The target is an OsmC-like protein from Bacillales.

Target sequence: MKFSMTEHGFETATQFGTLSISPKDEHGFRPYQLLVSSVAVCSGGVMRKVLQKMRMPAEDIRIEVKEVQRNPDIADRVERIHLHFTIRGAEIEESKMPRVMELTAKNCSMVQSVKDAIDIRETYEVIS

Starting antibody Fv, numbered sequentially along each chain: VH: QVQLQESGPGLVKPSETLSLTCSVSGGSVSGYSYTWIRQPPGKGLEWVGYITARGRTIYNPSLKSRITISVAPSKNHFSLELTSMTAADTAVYYCAREDWEKAGVLDYWGQGTLVTVSS VL: DIVMTQSPVSLPVTPGEPASISCNSSQSLLFFENLYSLDWYLQKPGQSPKLMIYLGSPRVFGVPDRFSGSGSGTDFTLKISRVEAEDVGVYYCMQSKNDPETFGPGTRVDIK

Here is the predicted structure of the unmutated complex.
């Protein structure tokens, strides 16, 4: 992966298009947004697979980033991320969901990669 | 501790329907996925099908529409019906339940019951 | 259908020696990243199958640590570091990634 400097940031070519990254929102994704996104979609992907393995396949999973706490005293580092999952699936048993959430966090590589530096909170609701 | 026990006839005539019951003790049958597995004498394990907590069934295509799996919550049982029995269906039949802490893996098995198909 | 194969078919072992059983699947069993929808069962003579290893490598509580599961993608191994007499039986791998769920044909471990 190679990154090239642009007027307002950096970019890299991927097989899915150009990824533009900038500290200025109008010129690309901010670096912290990519960090948060990687945690969010990793968790969603694990959750989808855990649900499928437990014979409770999700029809849809939506992820909302409820909160990102950054510390201005330490270079605005990300210190807390709250992800909320809204899950639809006809086979989902609410009583099994606490275990689904535990397995999701335990087996998400991005959560495990940052857990010693960032407080990851994951909440959910099941909808019809 | 949850325990499973298969019961049913040990001998079935060709073309008849097998009916097996799996009794659940030490817990409720409700809220879990249940699986039937069979093993012909001297041979390997074959997955028959499962029923989910919400009643959705998935059956082994090799047995096609001969299978019915159901749950009787009031009796704390689940059951297997297999129609049009032939000698190829002679096997030990096992029932099994998921373990939520192991992501739904089958950790609870009955002792098995031999079903022989003979004329 | 995901086809499961195992080798060897039969594995005579001397007590105290290591044993290794291979299981192959016709397609990747990747569940997520480092977990696989691949379980190992031991069926001792006259008994029902008992779960030993699940999701590729975690051991069931009470399974001795001489048993270890490893592998990735389509190739999986169950190892017994020092075989004991109570380890005799048929070992089956099973995939639960796709329906129908399928078992390997089994590997018979006997004391020689």
């Amino acid at each position: 992966m190679k990154f090239s400097m642009t007027e307002h940031g950096f970019e890299t070519a991927t097989q899915f298009g150009t990824l533009s990254i900038s500290p200025k929102d109008e010129h690309g994704f901010r670096p912290y947004q990519l960090l948060v996104s990687s945690v969010a979609v990793c968790s969603g992907g694990v959750m989808r697979k855990v649900l499928q393995k437990m014979r409770m396949p999700a029809e849809d999973i939506r992820i909302e980033v409820k909160e990102v706490q950054r510390n201005p005293d330490i270079a605005d580092r990300v210190e807390r991320i709250h992800l909320h999952f809204t899950i639809r699936g006809a086979e989902i048993e609410e009583s099994k969901m606490p275990r689904v959430m535990e397995l999701t966090a335990k087996n998400c590589s991005m959560v495990q990669s940052v857990k010693d530096a960032i407080d990851i909170r994951e909440t959910y609701e099941v909808i019809s | 501790q949850v325990q499973l026990q298969e019961s049913g006839p040990g001998l079935v005539k060709p073309s008849e329907t097998l009916s097996l019951t799996c009794s659940v003790s030490g817990g409720s049958v409700s809220g879990y996925s249940y699986t039937w597995i069979r093993q012909p004498p001297g041979k390997g394990l074959e997955w028959v099908g499962y029923i989910t907590a919400r009643g959705r069934t998935i059956y082994n295509p090799s047995l096609k529409s001969r299978i019915t799996i159901s749950v009787a919550p009031s009796k704390n049982h689940f059951s297997l019906e297999l129609t049009s029995m032939t000698a190829a269906d002679t096997a030990v039949y096992y029932c099994a339940r998921e373990d939520w802490e192991k992501a739904g893996v089958l950790d609870y098995w009955g002792q098995g019951t031999l079903v022989t198909v003979s004329s | 259908d995901i086809v499961m194969t195992q080798s060897p078919v039969s594995l005579p072992v001397t007590p105290g020696e290591p044993a290794s059983i291979s299981c192959n699947s016709s397609q990747s069993l990747l569940f997520f990243e480092n977990l696989y929808s691949l379980d190992w069962y031991l069926q001792k003579p006259g008994q029902s199958p008992k779960l030993m290893i699940y999701l590729g490598s975690p051991r069931v509580f009470g399974v001795p640590d001489r048993f270890s599961g490893s592998g990735s993608g389509t190739d999986f191994t169950l190892k017994i570091s020092r075989v004991e007499a109570e380890d005799v039986g048929v070992y089956y791998c099973m995939q639960s990634k796709n329906d129908p769920e399928t078992f390997g044909p089994g590997t018979r471990v006997d004391i020689k």

All structures and binding effects described here are predicted by computation, and none has been measured.

## Light-chain position 96

What happens if we make light-chain S96I in CDR-L3? Predicted binding is weaker than for the parent sequence, the best design so far, so serine stays. The serine hydrogen-bonds to K53 on a target helix. Isoleucine has no hydroxyl and is bulkier, and the variant cannot be placed on the target with confidence. Crowding is a possible cause, though we have no new contacts to check it against.

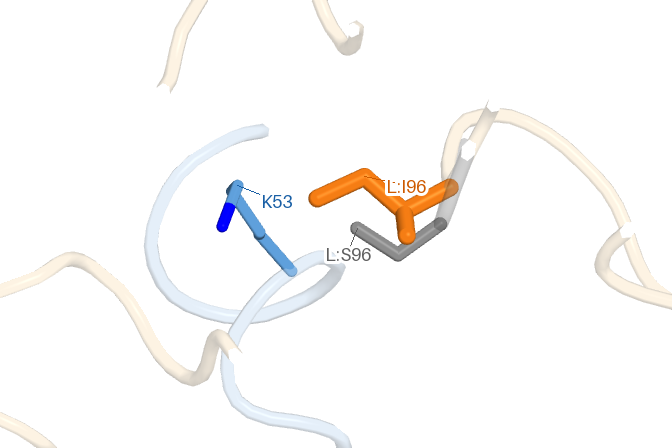
Light-chain S96I beside target K53, with the old side chain in gray, the new one in orange and the target in blue. Only one of the repeated predictions is pictured each time, with dashes for its possible hydrogen bonds; a bond that most other predictions lack is treated as absent in the text.

## Light-chain position 31

Does light-chain F31Y in CDR-L1 make a difference? Predicted affinity is about the same, and the parent sequence stands. Phenylalanine lies against target K49, V50 and K53, whereas tyrosine keeps only K49 and its hydroxyl finds no partner. Elsewhere, heavy-chain W100 gains contact with target R99, which may offset the loss.

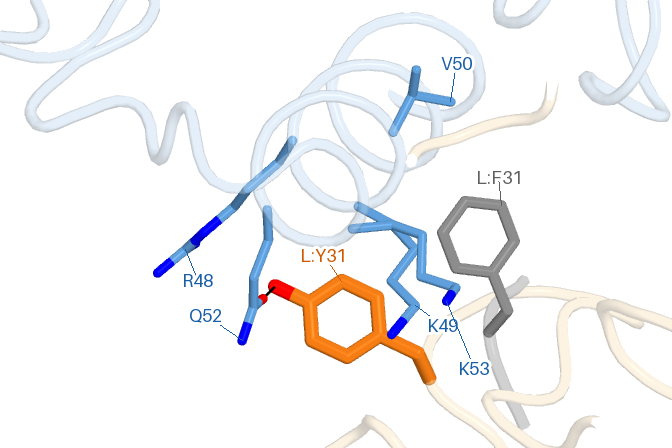
Light-chain F31Y with target K49, V50 and K53.

## Heavy-chain position 53

How does heavy-chain A53Y fare in CDR-H2? This variant is a far poorer predicted binder and is dropped. Alanine rests its methyl group against E93 in a target loop. With tyrosine, no reliable bound arrangement emerges, so we can only infer that the space is too tight for a ring.

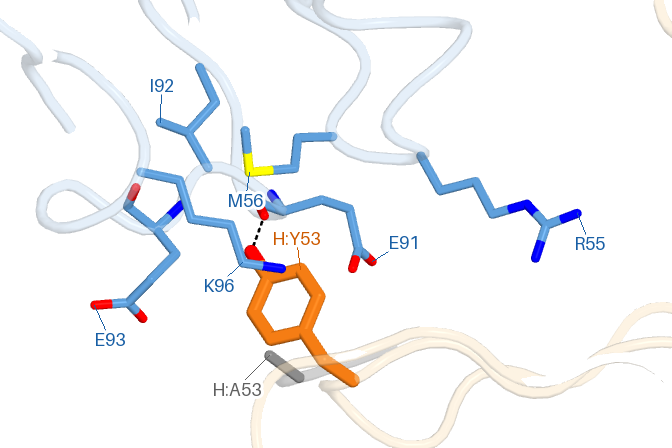
Heavy-chain A53Y near target E91, I92 and E93.

## Heavy-chain position 103

What about heavy-chain A103M in CDR-H3? The substitution is expected to enhance affinity, and the variant becomes the parent sequence. Alanine only grazes target K53, M54 and L103, while methionine settles against V50, K53 and L103. Its flexible, nonpolar chain probably fills a gap on this helical surface.

Nearby contacts shift too. Target R55 trades hydrogen bonds with heavy-chain S33 and T35 for a salt bridge with heavy-chain E98.

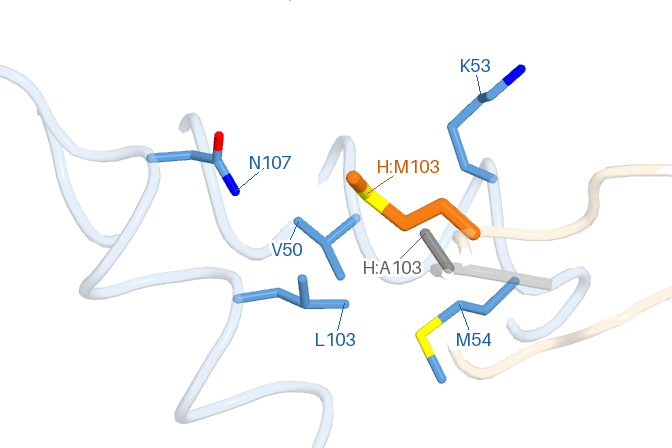
Heavy-chain A103M among target V50, K53, M54 and L103.

## Heavy-chain position 103 again

And if we follow with heavy-chain M103F? Predicted binding is much weaker, so we keep methionine. The new model is too uncertain to show what replaces the packing against target V50, K53 and L103. Taken together, the three side chains suggest that shape matters here: alanine is too short, methionine can bend to fit, and a rigid ring may not be accommodated.

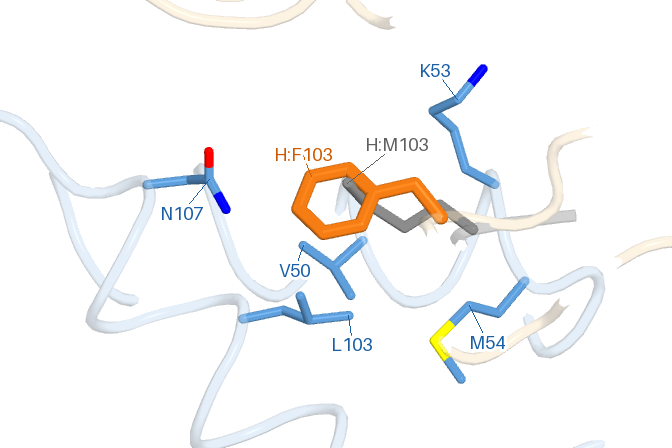
Heavy-chain M103F among target V50, K53, M54 and L103.

## Heavy-chain position 100

What does heavy-chain W100D do in CDR-H3? It gives a better predicted binder, which we carry forward as the parent sequence. Tryptophan lies against target M54, K96 and R99. Aspartate still touches M54 and K96 and adds a salt bridge to K96. Heavy-chain E98 also switches its salt bridge from target R55 to K96. On this positively charged patch, a complementary charge seems to be worth more than a large aromatic surface.

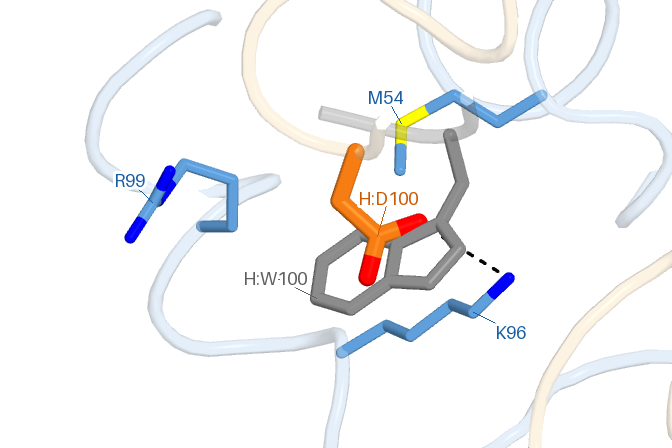
Heavy-chain W100D with target M54, K96 and R99.

## Heavy-chain position 56

Where does heavy-chain R56N in CDR-H2 leave us? It is expected to reduce affinity, so arginine remains. Arginine both touches target E91 and forms a salt bridge with it, while neutral asparagine only touches it. Heavy-chain R54 regains a hydrogen bond to the backbone of target I92, but apparently that does not make up for the lost charge pair.

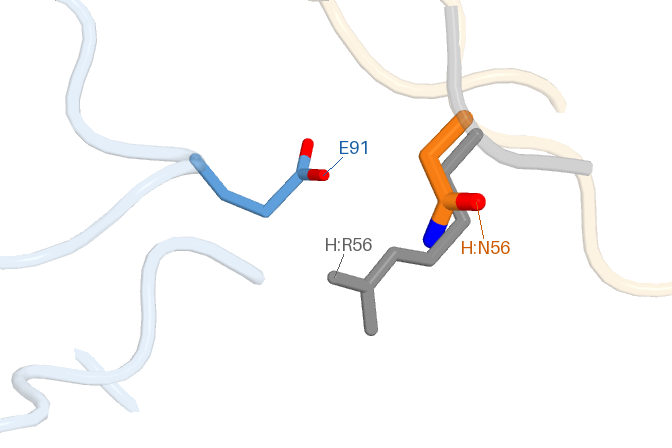
Heavy-chain R56N beside target E91.

## Heavy-chain 101 and light-chain 34

Suppose we combine heavy-chain E101D in CDR-H3 with light-chain N34H in CDR-L1? Predicted binding hardly moves, and neither substitution is kept from this variant. Aspartate, though shorter, preserves glutamate's salt bridge to target R99. Histidine reaches target N107, where asparagine had no lasting contact, and heavy-chain R54 picks up interactions with target I92 and E93. The contacts do not explain why these additions bring no gain.

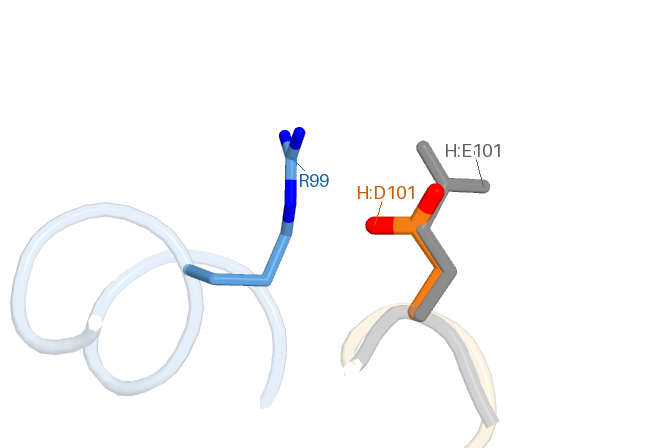
Heavy-chain E101D beside target R99.

## Heavy-chain 54 and light-chain 60

What follows from heavy-chain R54K in CDR-H2 together with light-chain V60L in CDR-L2? The variant is a poorer predicted binder, and we return to the parent sequence. Arginine lies against target E91; lysine does so too and adds a salt bridge to E93. Neither valine nor leucine at light-chain 60 steadily touches the target. These contacts leave the decline unexplained, and we cannot assign it to either substitution.

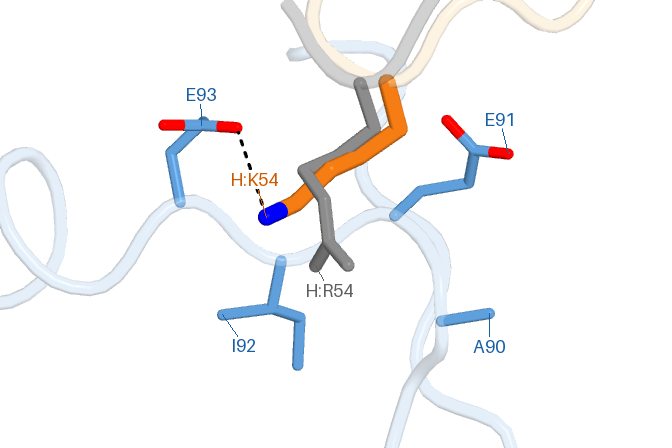
Heavy-chain R54K by the target loop from A90 to E93.

## Heavy-chain positions 31 and 54

How about heavy-chain G31H in CDR-H1 with heavy-chain R54Y? Affinity is predicted to stay roughly level, so the parent sequence is unchanged. Histidine keeps glycine's backbone hydrogen bond to target K96 and adds a hydrogen bond to E93. Tyrosine extends arginine's packing on target E91 to A90, but removes a positive charge beside an acidic loop. Heavy-chain T52 also loses its hydrogen bond to E91. Gains and losses may simply cancel.

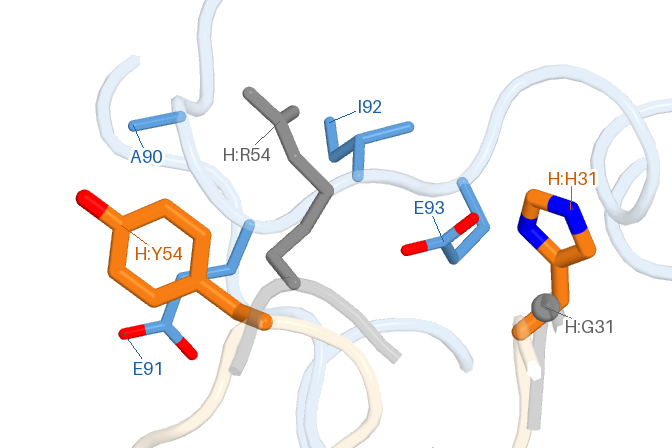
Heavy-chain R54Y and G31H with target A90, E91, I92 and E93.

## Heavy-chain 101 and light-chain 32

What if heavy-chain E101D is paired with light-chain F32L in CDR-L1? Predicted binding is stronger, and both enter the parent sequence. Aspartate again holds the salt bridge to target R99. Leucine keeps phenylalanine's contacts with target V46 and K49 and also reaches N107. Elsewhere, heavy-chain Y32 meets target K96 and heavy-chain R54 bonds to I92 and E93, while heavy-chain M103 loses touch with K53.

A branched aliphatic side chain may suit this helical surface better than a flat ring. Neither substitution is tested alone, however, so the credit belongs to the pair.

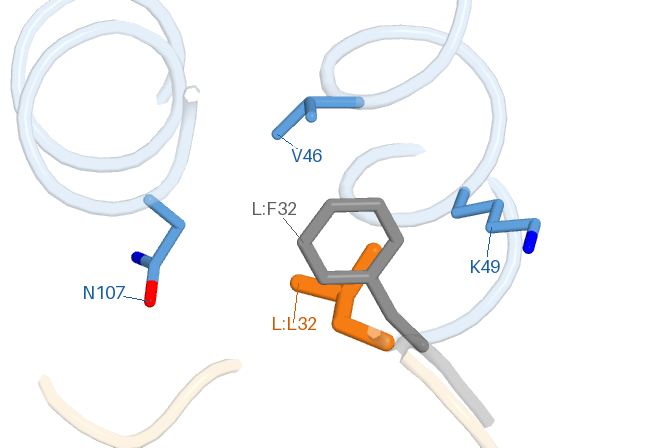
Light-chain F32L with target V46, K49 and N107.

## Light-chain position 37

Does light-chain S37D in CDR-L1 change the picture? Expected affinity is essentially unchanged, and serine stays. Serine just brushes target K53, whereas aspartate packs against it and forms a salt bridge. Charged groups give up favorable interactions with water when they pair, and that cost may consume the benefit here.

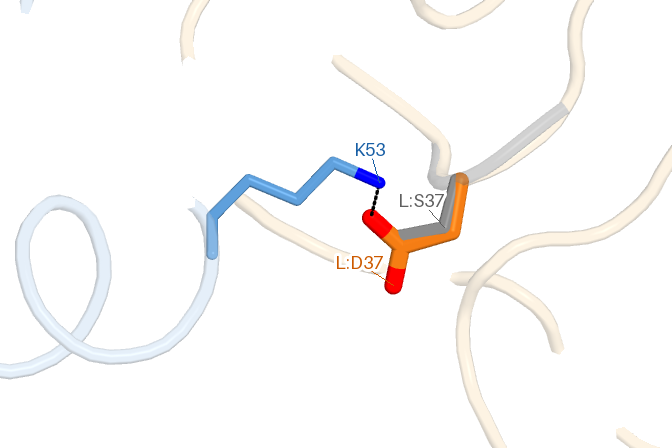
Light-chain S37D beside target K53.

## Heavy-chain 98 and light-chain 35

What do we get from heavy-chain E98H in CDR-H3 plus light-chain L35S in CDR-L1? Together they are expected to reduce affinity, and both are discarded. Glutamate's salt bridge to target K96 gives way to a histidine that touches and hydrogen-bonds to R55, and heavy-chain Y32 loses contact with K96. Serine gives up leucine's slight contact with target N107. The weakened hold on K96 is a plausible cause, despite new CDR-H3 backbone bonds to R55 and R99, but this variant cannot separate the two substitutions.

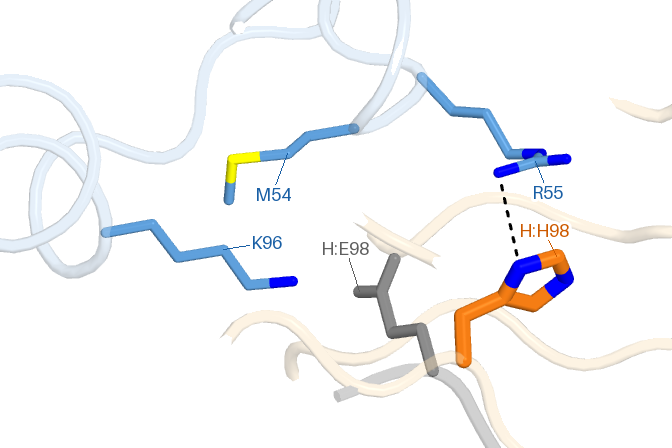
Heavy-chain E98H with target M54, R55 and K96.

## Light-chain position 96 again

How does light-chain S96A compare? It is about as good a predicted binder as the parent sequence, which we retain. Serine's hydrogen bond to target K53 disappears, and alanine scarcely reaches that lysine. The bond therefore seems dispensable, and the earlier result with isoleucine more likely reflects its bulk than the missing hydroxyl.

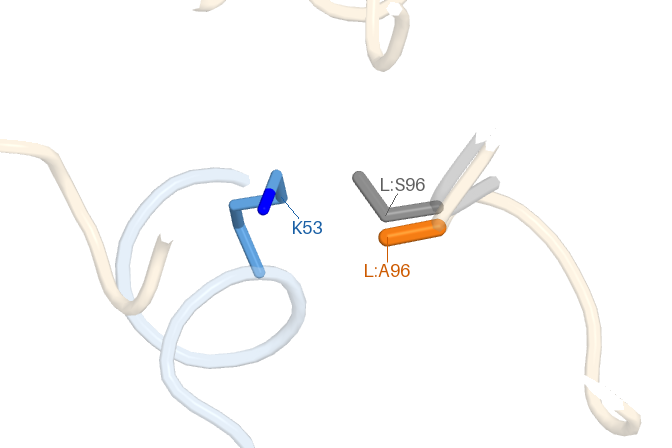
Light-chain S96A beside target K53.

## What this target wants

So which design comes out ahead? It carries heavy-chain W100D, E101D and A103M with light-chain F32L. It is a far better predicted binder than the starting antibody, although confidence in its modelled interface is only moderate.

Final sequence: VH: QVQLQESGPGLVKPSETLSLTCSVSGGSVSGYSYTWIRQPPGKGLEWVGYITARGRTIYNPSLKSRITISVAPSKNHFSLELTSMTAADTAVYYCAREDDDKMGVLDYWGQGTLVTVSS VL: DIVMTQSPVSLPVTPGEPASISCNSSQSLLFLENLYSLDWYLQKPGQSPKLMIYLGSPRVFGVPDRFSGSGSGTDFTLKISRVEAEDVGVYYCMQSKNDPETFGPGTRVDIK

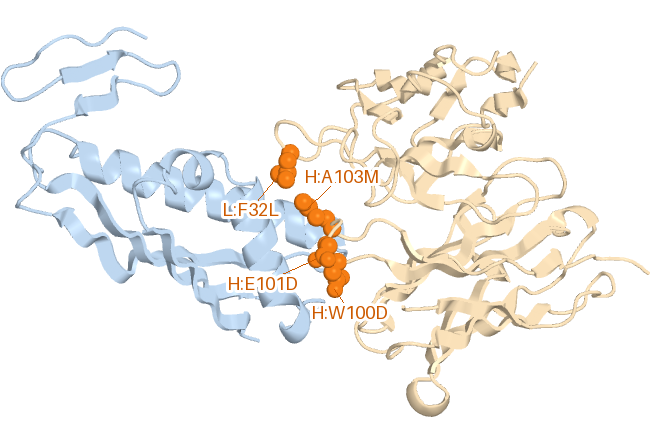
The final complex, with the target in pale blue, the antibody in pale orange and the side chains that differ from the start as orange spheres.

The predictions favor matching charge at particular sites. Acidic heavy-chain E98 and D100 pair with target K96, and heavy-chain D101 pairs with R99. The target's acidic loop takes the opposite charge, with heavy-chain R56 on E91 and heavy-chain R54 on E93, although the evidence for needing arginine is clearer at 56. Target R55 is held by heavy-chain Y50 and light-chain D99 and E101, positions that are not varied here.

On the target's helices, the predictions favor nonpolar side chains of the appropriate shape. Heavy-chain M103 fits against V50 and L103, and light-chain L32 against V46, K49 and N107. An aromatic residue at light-chain 31 lies along K49, with phenylalanine and tyrosine faring alike.

They argue against large rings at heavy-chain 53 and 103, a bulky branched residue at light-chain 96, and removing the charge at heavy-chain 56 or, less certainly, 98. Polar contacts to target K53 appear to count for little, since neither adding a salt bridge nor removing a hydrogen bond there appreciably changes predicted binding.